Designing an antibody Fv against Enterococcus acylphosphatase

The target is acylphosphatase from Enterococcus: MSQAVVKYRMNVAGVVQGVGFRYMTKILADELGINGTVKNEMDGSVTIEAVGNYQDMSLFIERVKASPAPYGRVDKFQIEKDTTIPDYTKFKVTY

The starting Fv, numbered sequentially along each chain, is: VH: EVQLVESGGNLVQPGGSLRLSCEVSGFTYSNSPSSWVRQAPGQGLEWLSIIINPSDIYYAESVKDRFTISRPDSKNTLYLQMNSLRAEDTGTYFCARLETGPDYMMFVWGQGTTVTVSS VL: DIQMTQSPSSLSASVGDRVTITCQASQDVKFFLNWYQQKPGKAPKLLIYGAKNLATGVSSKFSGSGSGTHFTLTISSLQPEDIATYYCQQYNSPKWSFGGGTKVEIK

Here is the predicted structure of the unmutated complex.
């Protein structure tokens, strides 16, 4: 039984660039069936757009907050529901 | 393509000092985590030290206070300064690098340099 | 510190056999587990990174599975060129640690 699809925009700050954070976020999203994008921002943060089932999304968010990269550290985490996020069919690192 | 070449291995007496170098080329990110690993003859792999960034450096207990890892501002060379060498420090020393980018992750190893500590 | 326990320490199998090597971590290492092949006098060669991802240029006869504390390397059909020692390595902690190795031979 599928759960309702939810759409979130996340922004993470801390030690999140140059540590494989975007790549490991993609690996995590693929494992959990989450679609969307991840990109570095000019201010040193990372923005994630995520689309998926509520249950899978809850686990994805938890693991992103704990850093999917072994030497990354999330110091600040912001999240908002955003229905304007496209219905992505895969998860991509973008620039 | 990222490539690593170790040098500086030599024969030294117990109590002596030696500095190993690892020359890195072809990298995309200058601050990738970089590590030293050794292997005594006929034995397994033993992690020694890693530098994640200048303020984030770790050592194995077996070499803490005797070995110092460094990576000067140039970022092309990783060093291991080895002091107070002992016979049990004999082995092949490898540098290894966790090269990460926006859409890849690679573990890159050099071919090793041999250190012999013997009187 | 995270201790890696690898088993068996050695094995001998026939050409064509399916070979399984296991690695146990003393703490959760998530997916941050590598497998290496090493032949005498050579540097370790990365086979699998992130528990299950095949390294570039590595034969698909190698596969990895597991997460958390229990991991498996499988060689689908053992051949003479696979005679080597195999190591697991966790990198969840910056203080890397390796399994004790598994020496694989053909009988």
């Amino acid at each position: 039984m599928s759960q309702a699809v939810v759409k979130y925009r996340m922004n993470v700050a801390g030690v999140v660039q140059g540590v494989g954070f975007r790549y490991m976020t993609k690996i995590l999203a693929d494992e959990l069936g989450i679609n969307g994008t991840v990109k570095n921002e000019m201010d040193g943060s990372v923005t994630i757009e995520a689309v998926g089932n509520y249950q899978d999304m809850s686990l994805f968010i938890e693991r992103v907050k704990a850093s999917p990269a072994p030497y990354g550290r999330v110091d600040k985490f912001q999240i908002e529901k955003d229905t304007t996020i496209p219905d992505y069919t895969k998860f991509k690192v973008t620039y | 393509e990222v490539q690593l070449v170790e040098s500086g291995g030599n024969l030294v007496q117990p109590g002596g000092s030696l500095r190993l170098s690892c020359e890195v080329s072809g990298f995309t990110y200058s601050n990738s985590p970089s590590s030293w690993v050794r292997q005594a003859p006929g034995q397994g792999l033993e992690w020694l030290s890693i530098i994640i960034n200048p303020s984030d450096i770790y050592y194995a207990e077996s070499v803490k206070d005797r070995f110092t890892i460094s990576r000067p501002d140039s970022k092309n060379t990783l060093y291991l300064q080895m002091n107070s060498l002992r016979a049990e420090d004999t082995g092949t020393y490898f540098c290894a690098r966790l090269e990460t980018g926006p859409d890849y992750m690679m573990f890159v190893w050099g071919q090793g340099t041999t250190v012999t500590v013997s009187s | 510190d995270i201790q890696m326990t690898q088993s068996p320490s050695s094995l001998s199998a026939s050409v064509g056999d399916r070979v399984t090597i296991t690695c146990q971590a003393s703490q959760d290492v998530k997916f941050f587990l590598n497998w290496y092949q090493q032949k005498p006098g050579k540097a370790p060669k990365l086979l699998i990174y992130g528990a299950k991802n095949l390294a570039t240029g590595v034969s698909s006869k190698f596969s990895g599975s597991g997460s958390g504390t229990h991991f498996t390397l499988t060689i689908s059909s053992l051949q003479p060129e696979d005679i080597a020692t195999y190591y697991c390595q966790q990198y969840n902690s910056p203080k890397w640690s390796f399994g004790g190795g598994t020496k694989v031979e053909i009988k």

All structures and binding outcomes here are computed predictions, not laboratory measurements.

1. Can you tell whether heavy-chain L98I+P102E with light-chain S93G improves or worsens predicted binding? It worsens it greatly. In the starting design, heavy-chain L98 rests against target Y71, heavy-chain P102 rests against target Y95, and light-chain S93 grazes target Y71. The candidate cannot be placed reliably on the target, so its contacts offer no explanation and no single mutation can be blamed. The starting Fv remains the working design.

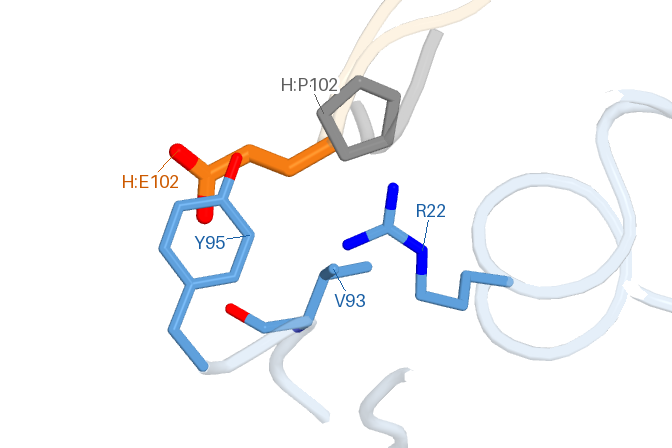
Heavy-chain P102E, with the old side chain in gray, the new one in orange, and target R22, V93 and Y95 in blue. In every panel, a dashed line is a polar contact in that particular model; the text counts only contacts that most of the models share.

2. Does heavy-chain D103Y with light-chain P94M strengthen or weaken the modelled complex? It weakens it, and the pair is dropped. Beforehand, heavy-chain D103 only brushes target Y23 and Y95, while light-chain P94 lies against target Y71. Both replacements are larger and may fit poorly, but the model yields no dependable binding arrangement to confirm that.

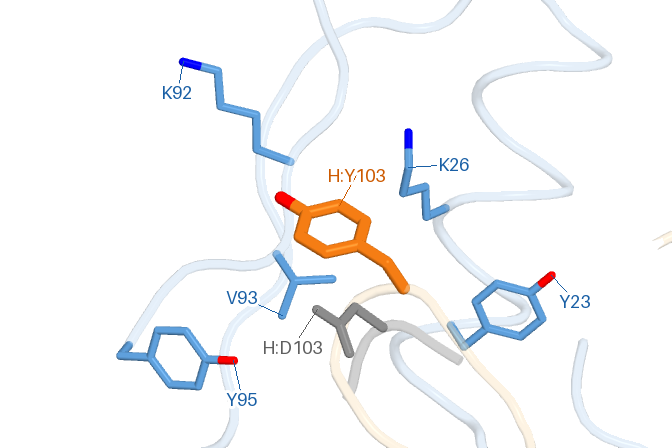
Heavy-chain D103Y, shown with target Y23, K26, K92, V93 and Y95.

3. Is heavy-chain M105Y an upgrade over the working design for predicted binding? No, it is a sideways move, and methionine stays. The methionine contacts Y23 and M24 on a target helix; tyrosine keeps both and also reaches target G20. Meanwhile, light-chain F32 loses touch with target A69, which may offset the broader coverage.

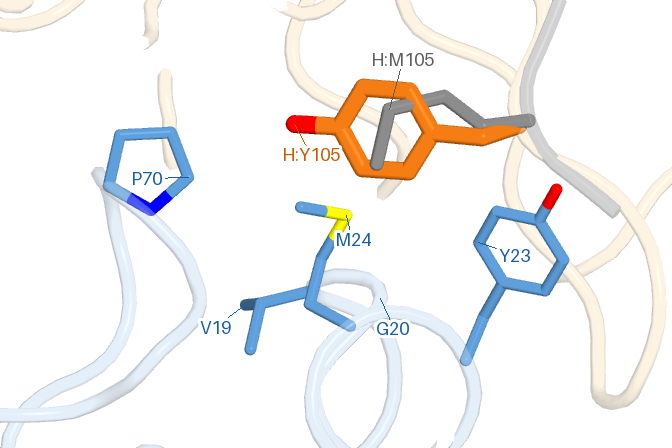
Heavy-chain M105Y, shown with target V19, G20, Y23, M24 and P70.

4. Does heavy-chain Y29W+P33Y+Y104F improve or worsen computed binding? It worsens it and is set aside. Heavy-chain position 29 gives up its faint contact with target R22, while position 33 still meets target Y71 and position 104 still skims target Y23. Elsewhere, heavy-chain N31 reaches target G18 and light-chain K30 hydrogen-bonds to the backbone of target A66. These contacts do not readily explain the decline.

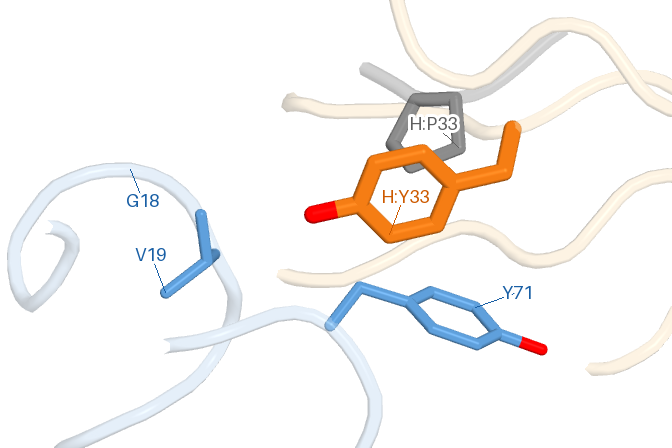
Heavy-chain P33Y, shown with target G18, V19 and Y71.

5. Does heavy-chain I52F with light-chain N92G+P94W strengthen or weaken the predicted complex? It weakens it severely, so nothing is kept. Heavy-chain I52 and light-chain P94 both press against target Y71, and light-chain N92 lightly touches target P70 and Y71. The candidate has no trustworthy placement. Crowding that tyrosine with large aromatic rings is a plausible cause, though the glycine could also loosen the light-chain loop.

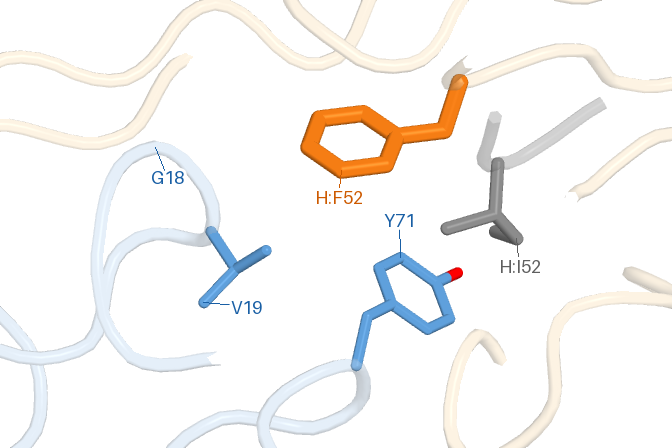
Heavy-chain I52F, shown with target G18, V19 and Y71.

6. Is heavy-chain T100V with light-chain N92Y an upgrade for expected binding? No, it is a downgrade and is discarded. Heavy-chain T100 sits against target G20, whereas valine, which has a methyl in place of the hydroxyl, spreads across target G18, V19 and G20. Light-chain position 92 stays in marginal contact with target P70 and Y71. The exposed backbone of this glycine-rich target loop may prefer a polar neighbour, but either mutation could be responsible.

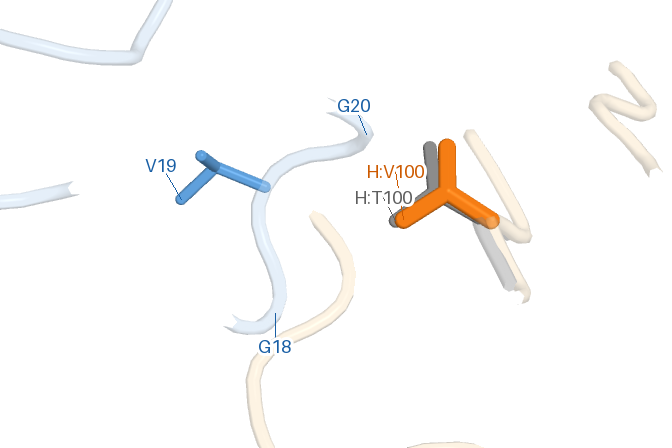
Heavy-chain T100V, shown with target G18, V19 and G20.

7. Can you tell whether heavy-chain T100S improves or worsens predicted binding? Neither; it looks neutral, and threonine stays. Serine trades the packing against target G20 for a hydrogen bond to that residue's backbone. The even exchange suggests that either small hydroxyl-bearing side chain suits this spot.

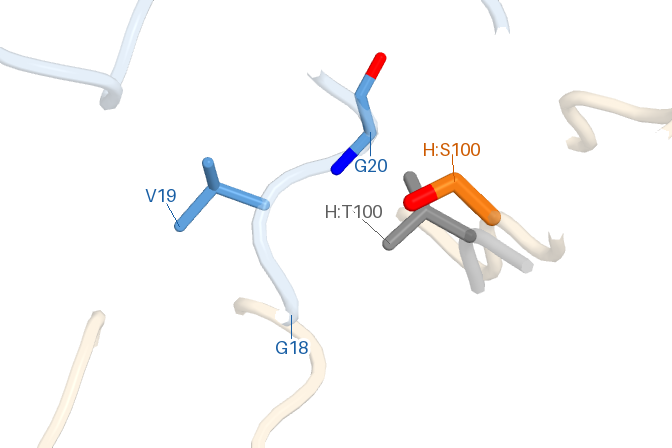
Heavy-chain T100S, shown with target G18, V19 and G20.

8. Does heavy-chain Y29R+Y104R strengthen or weaken the modelled complex? It does neither and is not adopted. Where heavy-chain Y29 grazes target R22, arginine brings like charges together; position 104 still only brushes target Y23. Heavy-chain P102 gains contact with target V93, but heavy-chain M105 parts from target M24, light-chain F32 parts from target A69, and light-chain Y49 loses its hydrogen bond to target Y23. The contacts leave it unclear why this costs so little.

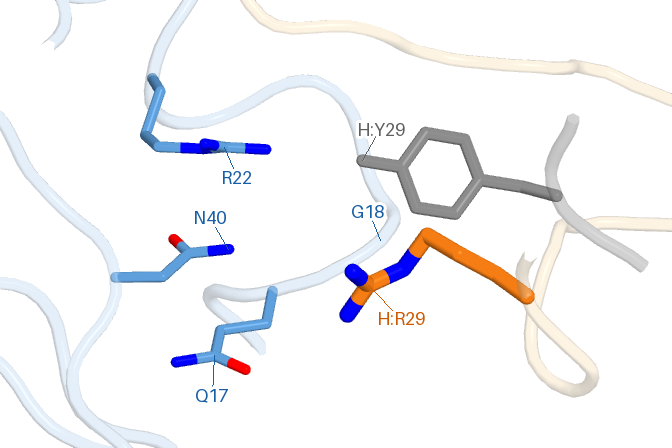
Heavy-chain Y29R, shown with target Q17, G18, R22 and N40.

9. Is heavy-chain I50R with light-chain F32V a predicted upgrade for binding? No, it is a downgrade, and the working design stands. The arginine engages target Y71 more fully than isoleucine does. However, light-chain F32 covers target M24, P68, A69 and P70, and valine reaches only P70. Heavy-chain L98 and light-chain P94 also leave target Y71, and the salt bridge from light-chain K52 to target E31 breaks. New heavy-chain contacts with target G18, V19 and V93 apparently fail to compensate.

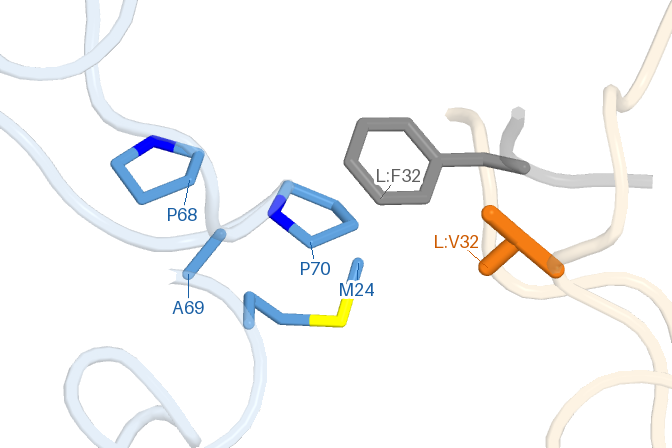
Light-chain F32V, shown with target M24, P68, A69 and P70.

10. Does heavy-chain M105L improve or worsen computed binding? Neither; it looks neutral, so methionine remains. Leucine lies against target Y23 and M24 just as methionine does, suggesting that this helical patch accepts different hydrophobic side chains of similar size.

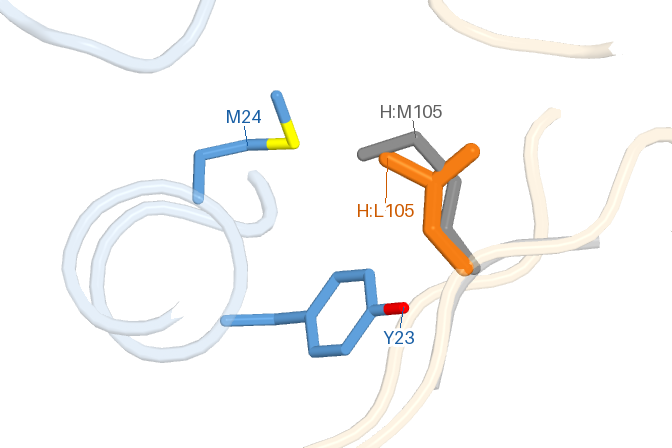
Heavy-chain M105L, shown with target Y23 and M24.

11. Does heavy-chain G101D strengthen or weaken the predicted complex? It strengthens it, and this candidate becomes the working design. Both glycine and aspartate merely skim target Y23, but the Fv shifts on the target. Heavy-chain Y29 now meets target G18 and hydrogen-bonds to target N40, and heavy-chain P33 reaches target V19. In exchange, heavy-chain L98 leaves target Y71, light-chain F32 leaves target A69, and light-chain Y49 loses its hydrogen bond to target Y23. The benefit seems indirect, perhaps because replacing a flexible glycine reshapes CDR-H3.

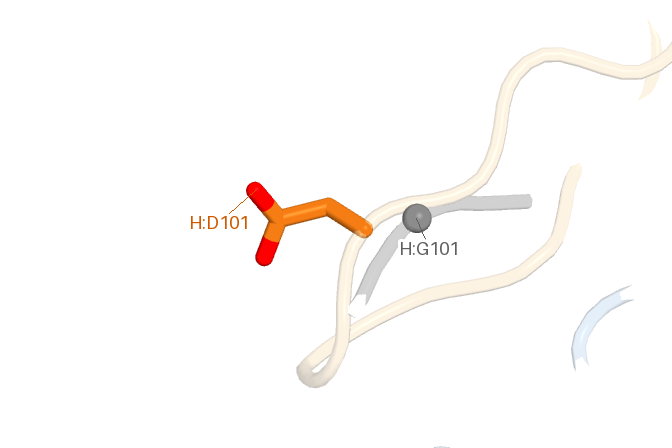
Heavy-chain G101D, with no target residue near enough to be drawn.

12. Is heavy-chain Y29Q+P102L an upgrade over this working design for predicted binding? No, it is a downgrade and is dropped. Heavy-chain Y29 lies along target Q17 and G18 and hydrogen-bonds to target R22 and N40; glutamine retains only a light touch on G18. At heavy-chain position 102, leucine keeps proline's contacts with target V93 and Y95 but loses R22. Heavy-chain T100 also parts from target G18. Losing the tyrosine's network is a likely cause, though the mutations are not tested separately.

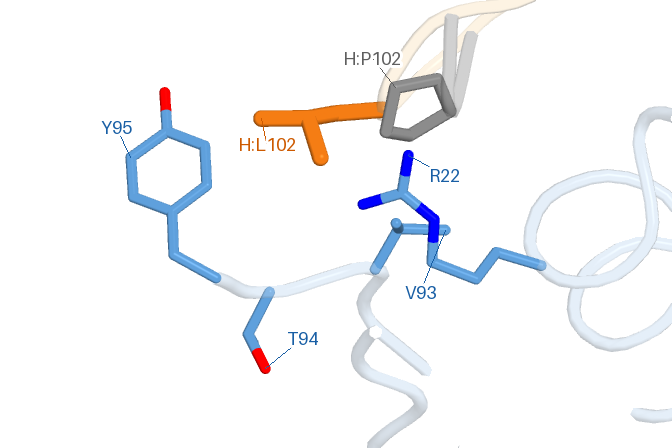
Heavy-chain P102L, shown with target R22, V93, T94 and Y95.

13. Can you tell whether heavy-chain M105E improves or worsens modelled binding? It worsens it, and methionine stays. Glutamate keeps the contacts with target Y23 and M24 but loses P70, while heavy-chain T100 and F107 separate from target G18 and Y71, respectively. Since leucine and tyrosine are tolerated here in earlier candidates, the probable cost is placing a charge against a largely nonpolar surface.

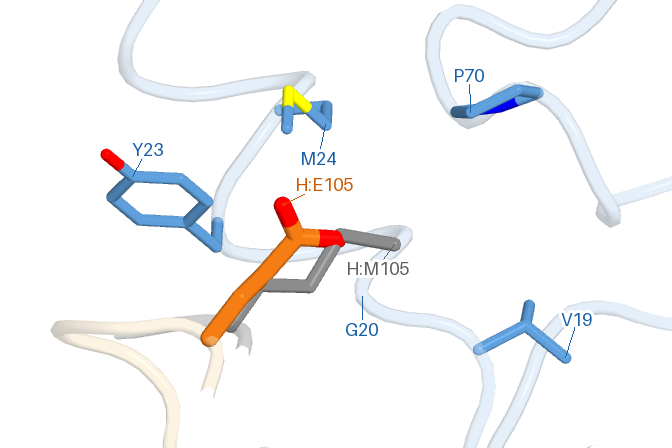
Heavy-chain M105E, shown with target V19, G20, Y23, M24 and P70.

14. Does heavy-chain D56E+D103V with light-chain F31L strengthen or weaken the computed complex? It does neither and is not carried forward. Heavy-chain E56 preserves the salt bridge to target R73. Heavy-chain position 103 goes from grazing target Y23 to resting on target V93, and heavy-chain T100 gains target V19. Light-chain L31, however, gives up phenylalanine's contacts with target M24 and I27, so gains and losses may cancel.

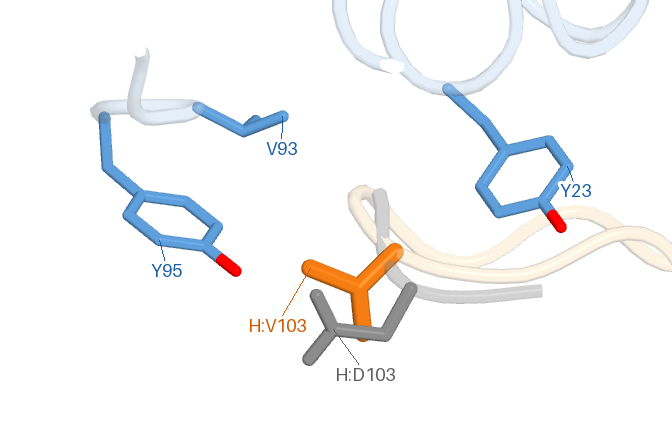
Heavy-chain D103V, shown with target Y23, V93 and Y95.

15. Is heavy-chain P102A with light-chain Y49M an upgrade for predicted binding? Yes, it is, and both mutations enter the working design. Of proline's contacts with target R22, V93 and Y95, alanine keeps only V93, and light-chain framework position 49 loses its slight contact with target Y23. Heavy-chain M105 also leaves target P70. Yet heavy-chain D101 now forms a salt bridge with target R22, and heavy-chain I50 settles against target Y71. Removing the rigid proline may let the charges pair, but the light-chain mutation could contribute too.

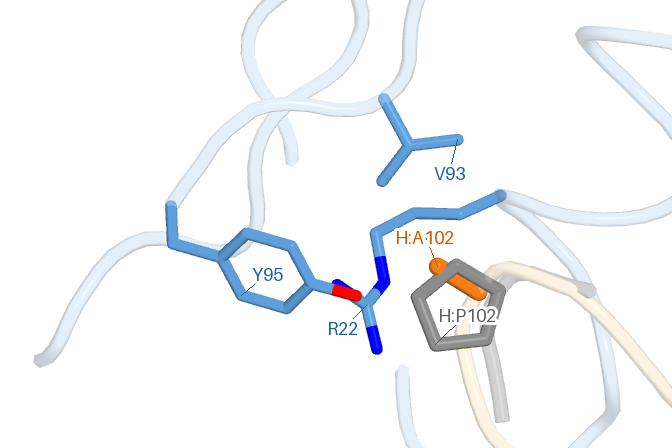
Heavy-chain P102A, shown with target R22, V93 and Y95.

16. Does heavy-chain M105Y with light-chain K30R improve or worsen expected binding? Neither; it looks neutral, and the working design is unchanged. Tyrosine adds target M24 to methionine's contacts with target G20 and Y23. The arginine brushes target S67 and P70, where lysine has no lasting contact. Perhaps offsetting this, heavy-chain Y29, I50 and T100 lose their packing against target Q17, Y71 and G18, respectively.

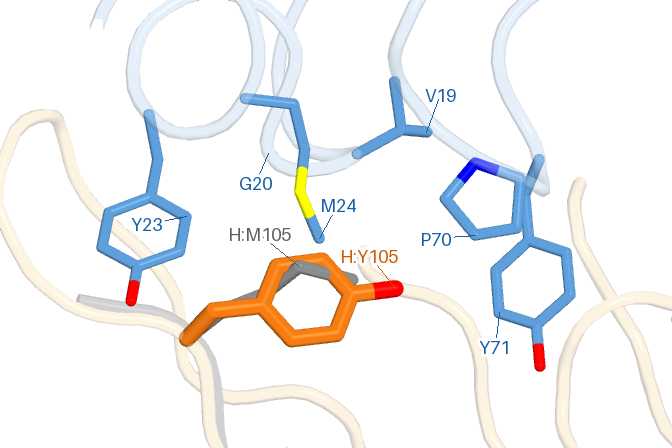
Heavy-chain M105Y, shown with target V19, G20, Y23, M24, P70 and Y71.

17. Does heavy-chain Y104T+M105Y with light-chain K30R strengthen or weaken the predicted complex? It strengthens it, and all three mutations are kept. Heavy-chain Y105 again spans target G20, Y23 and M24, light-chain R30 grazes target P70, and heavy-chain D101 gains a hydrogen bond to target Y95. Only Y104T distinguishes this candidate from the previous one, so it makes the difference in this combination. Threonine, like the tyrosine it replaces, scarcely meets target Y23, which suggests an indirect effect through the shape of CDR-H3.

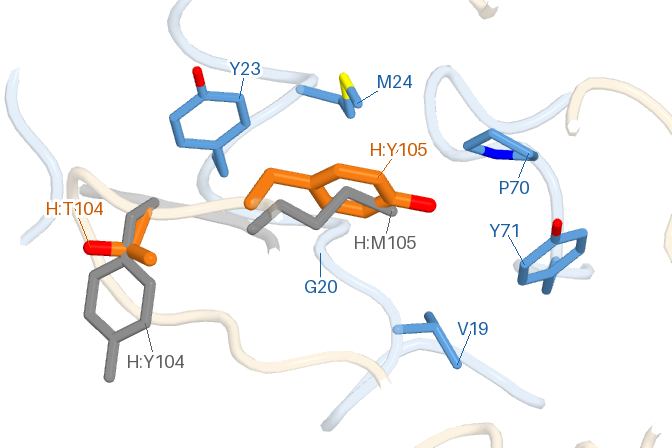
Heavy-chain Y104T+M105Y, shown with target V19, G20, Y23, M24, P70 and Y71.

Candidate 17 is the best design overall, with far better predicted binding than the start and a confidently modelled interface. It carries heavy-chain G101D+P102A+Y104T+M105Y and light-chain K30R+Y49M, and its sequence is: VH: EVQLVESGGNLVQPGGSLRLSCEVSGFTYSNSPSSWVRQAPGQGLEWLSIIINPSDIYYAESVKDRFTISRPDSKNTLYLQMNSLRAEDTGTYFCARLETDADTYMFVWGQGTTVTVSS VL: DIQMTQSPSSLSASVGDRVTITCQASQDVRFFLNWYQQKPGKAPKLLIMGAKNLATGVSSKFSGSGSGTHFTLTISSLQPEDIATYYCQQYNSPKWSFGGGTKVEIK

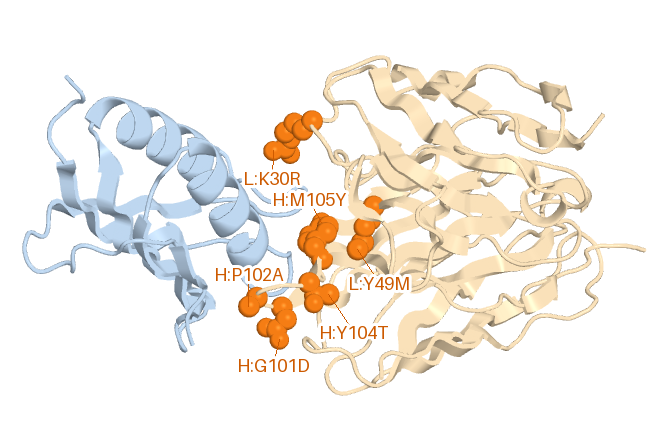
The whole final complex, with the target in pale blue, the binder in pale orange, and side chains that differ from the start as orange spheres.

For this target, the predictions favor a snug, mostly hydrophobic pocket around its Y71. Heavy-chain P33, I50, I52 and F107 and light-chain P94 line that pocket, with hydrogen bonds from light-chain W96 and Y91, the latter involving backbone. Nearby, they favor an aromatic ring at light-chain position 32, spanning target M24 and P70, and an uncharged hydrophobic or aromatic residue at heavy-chain position 105, against target Y23 and M24.

Along target G18 to G20, the favored heavy-chain residues are a nonpolar L98, a small hydroxyl-bearing residue at 100, and Y29, which also hydrogen-bonds to target R22 and N40. Acidic residues at heavy-chain positions 56 and 101 pair with target R73 and R22. Small side chains at heavy-chain 102 and 104 accompany the best arrangement, in which CDR-H3 also engages target V93 and Y95.

The predictions argue against a negative charge at heavy-chain position 105. Less certainly, because these mutations come in groups, they disfavor bulkier residues around target Y71, shrinking light-chain F32, and giving up the hydrogen bonds of heavy-chain Y29.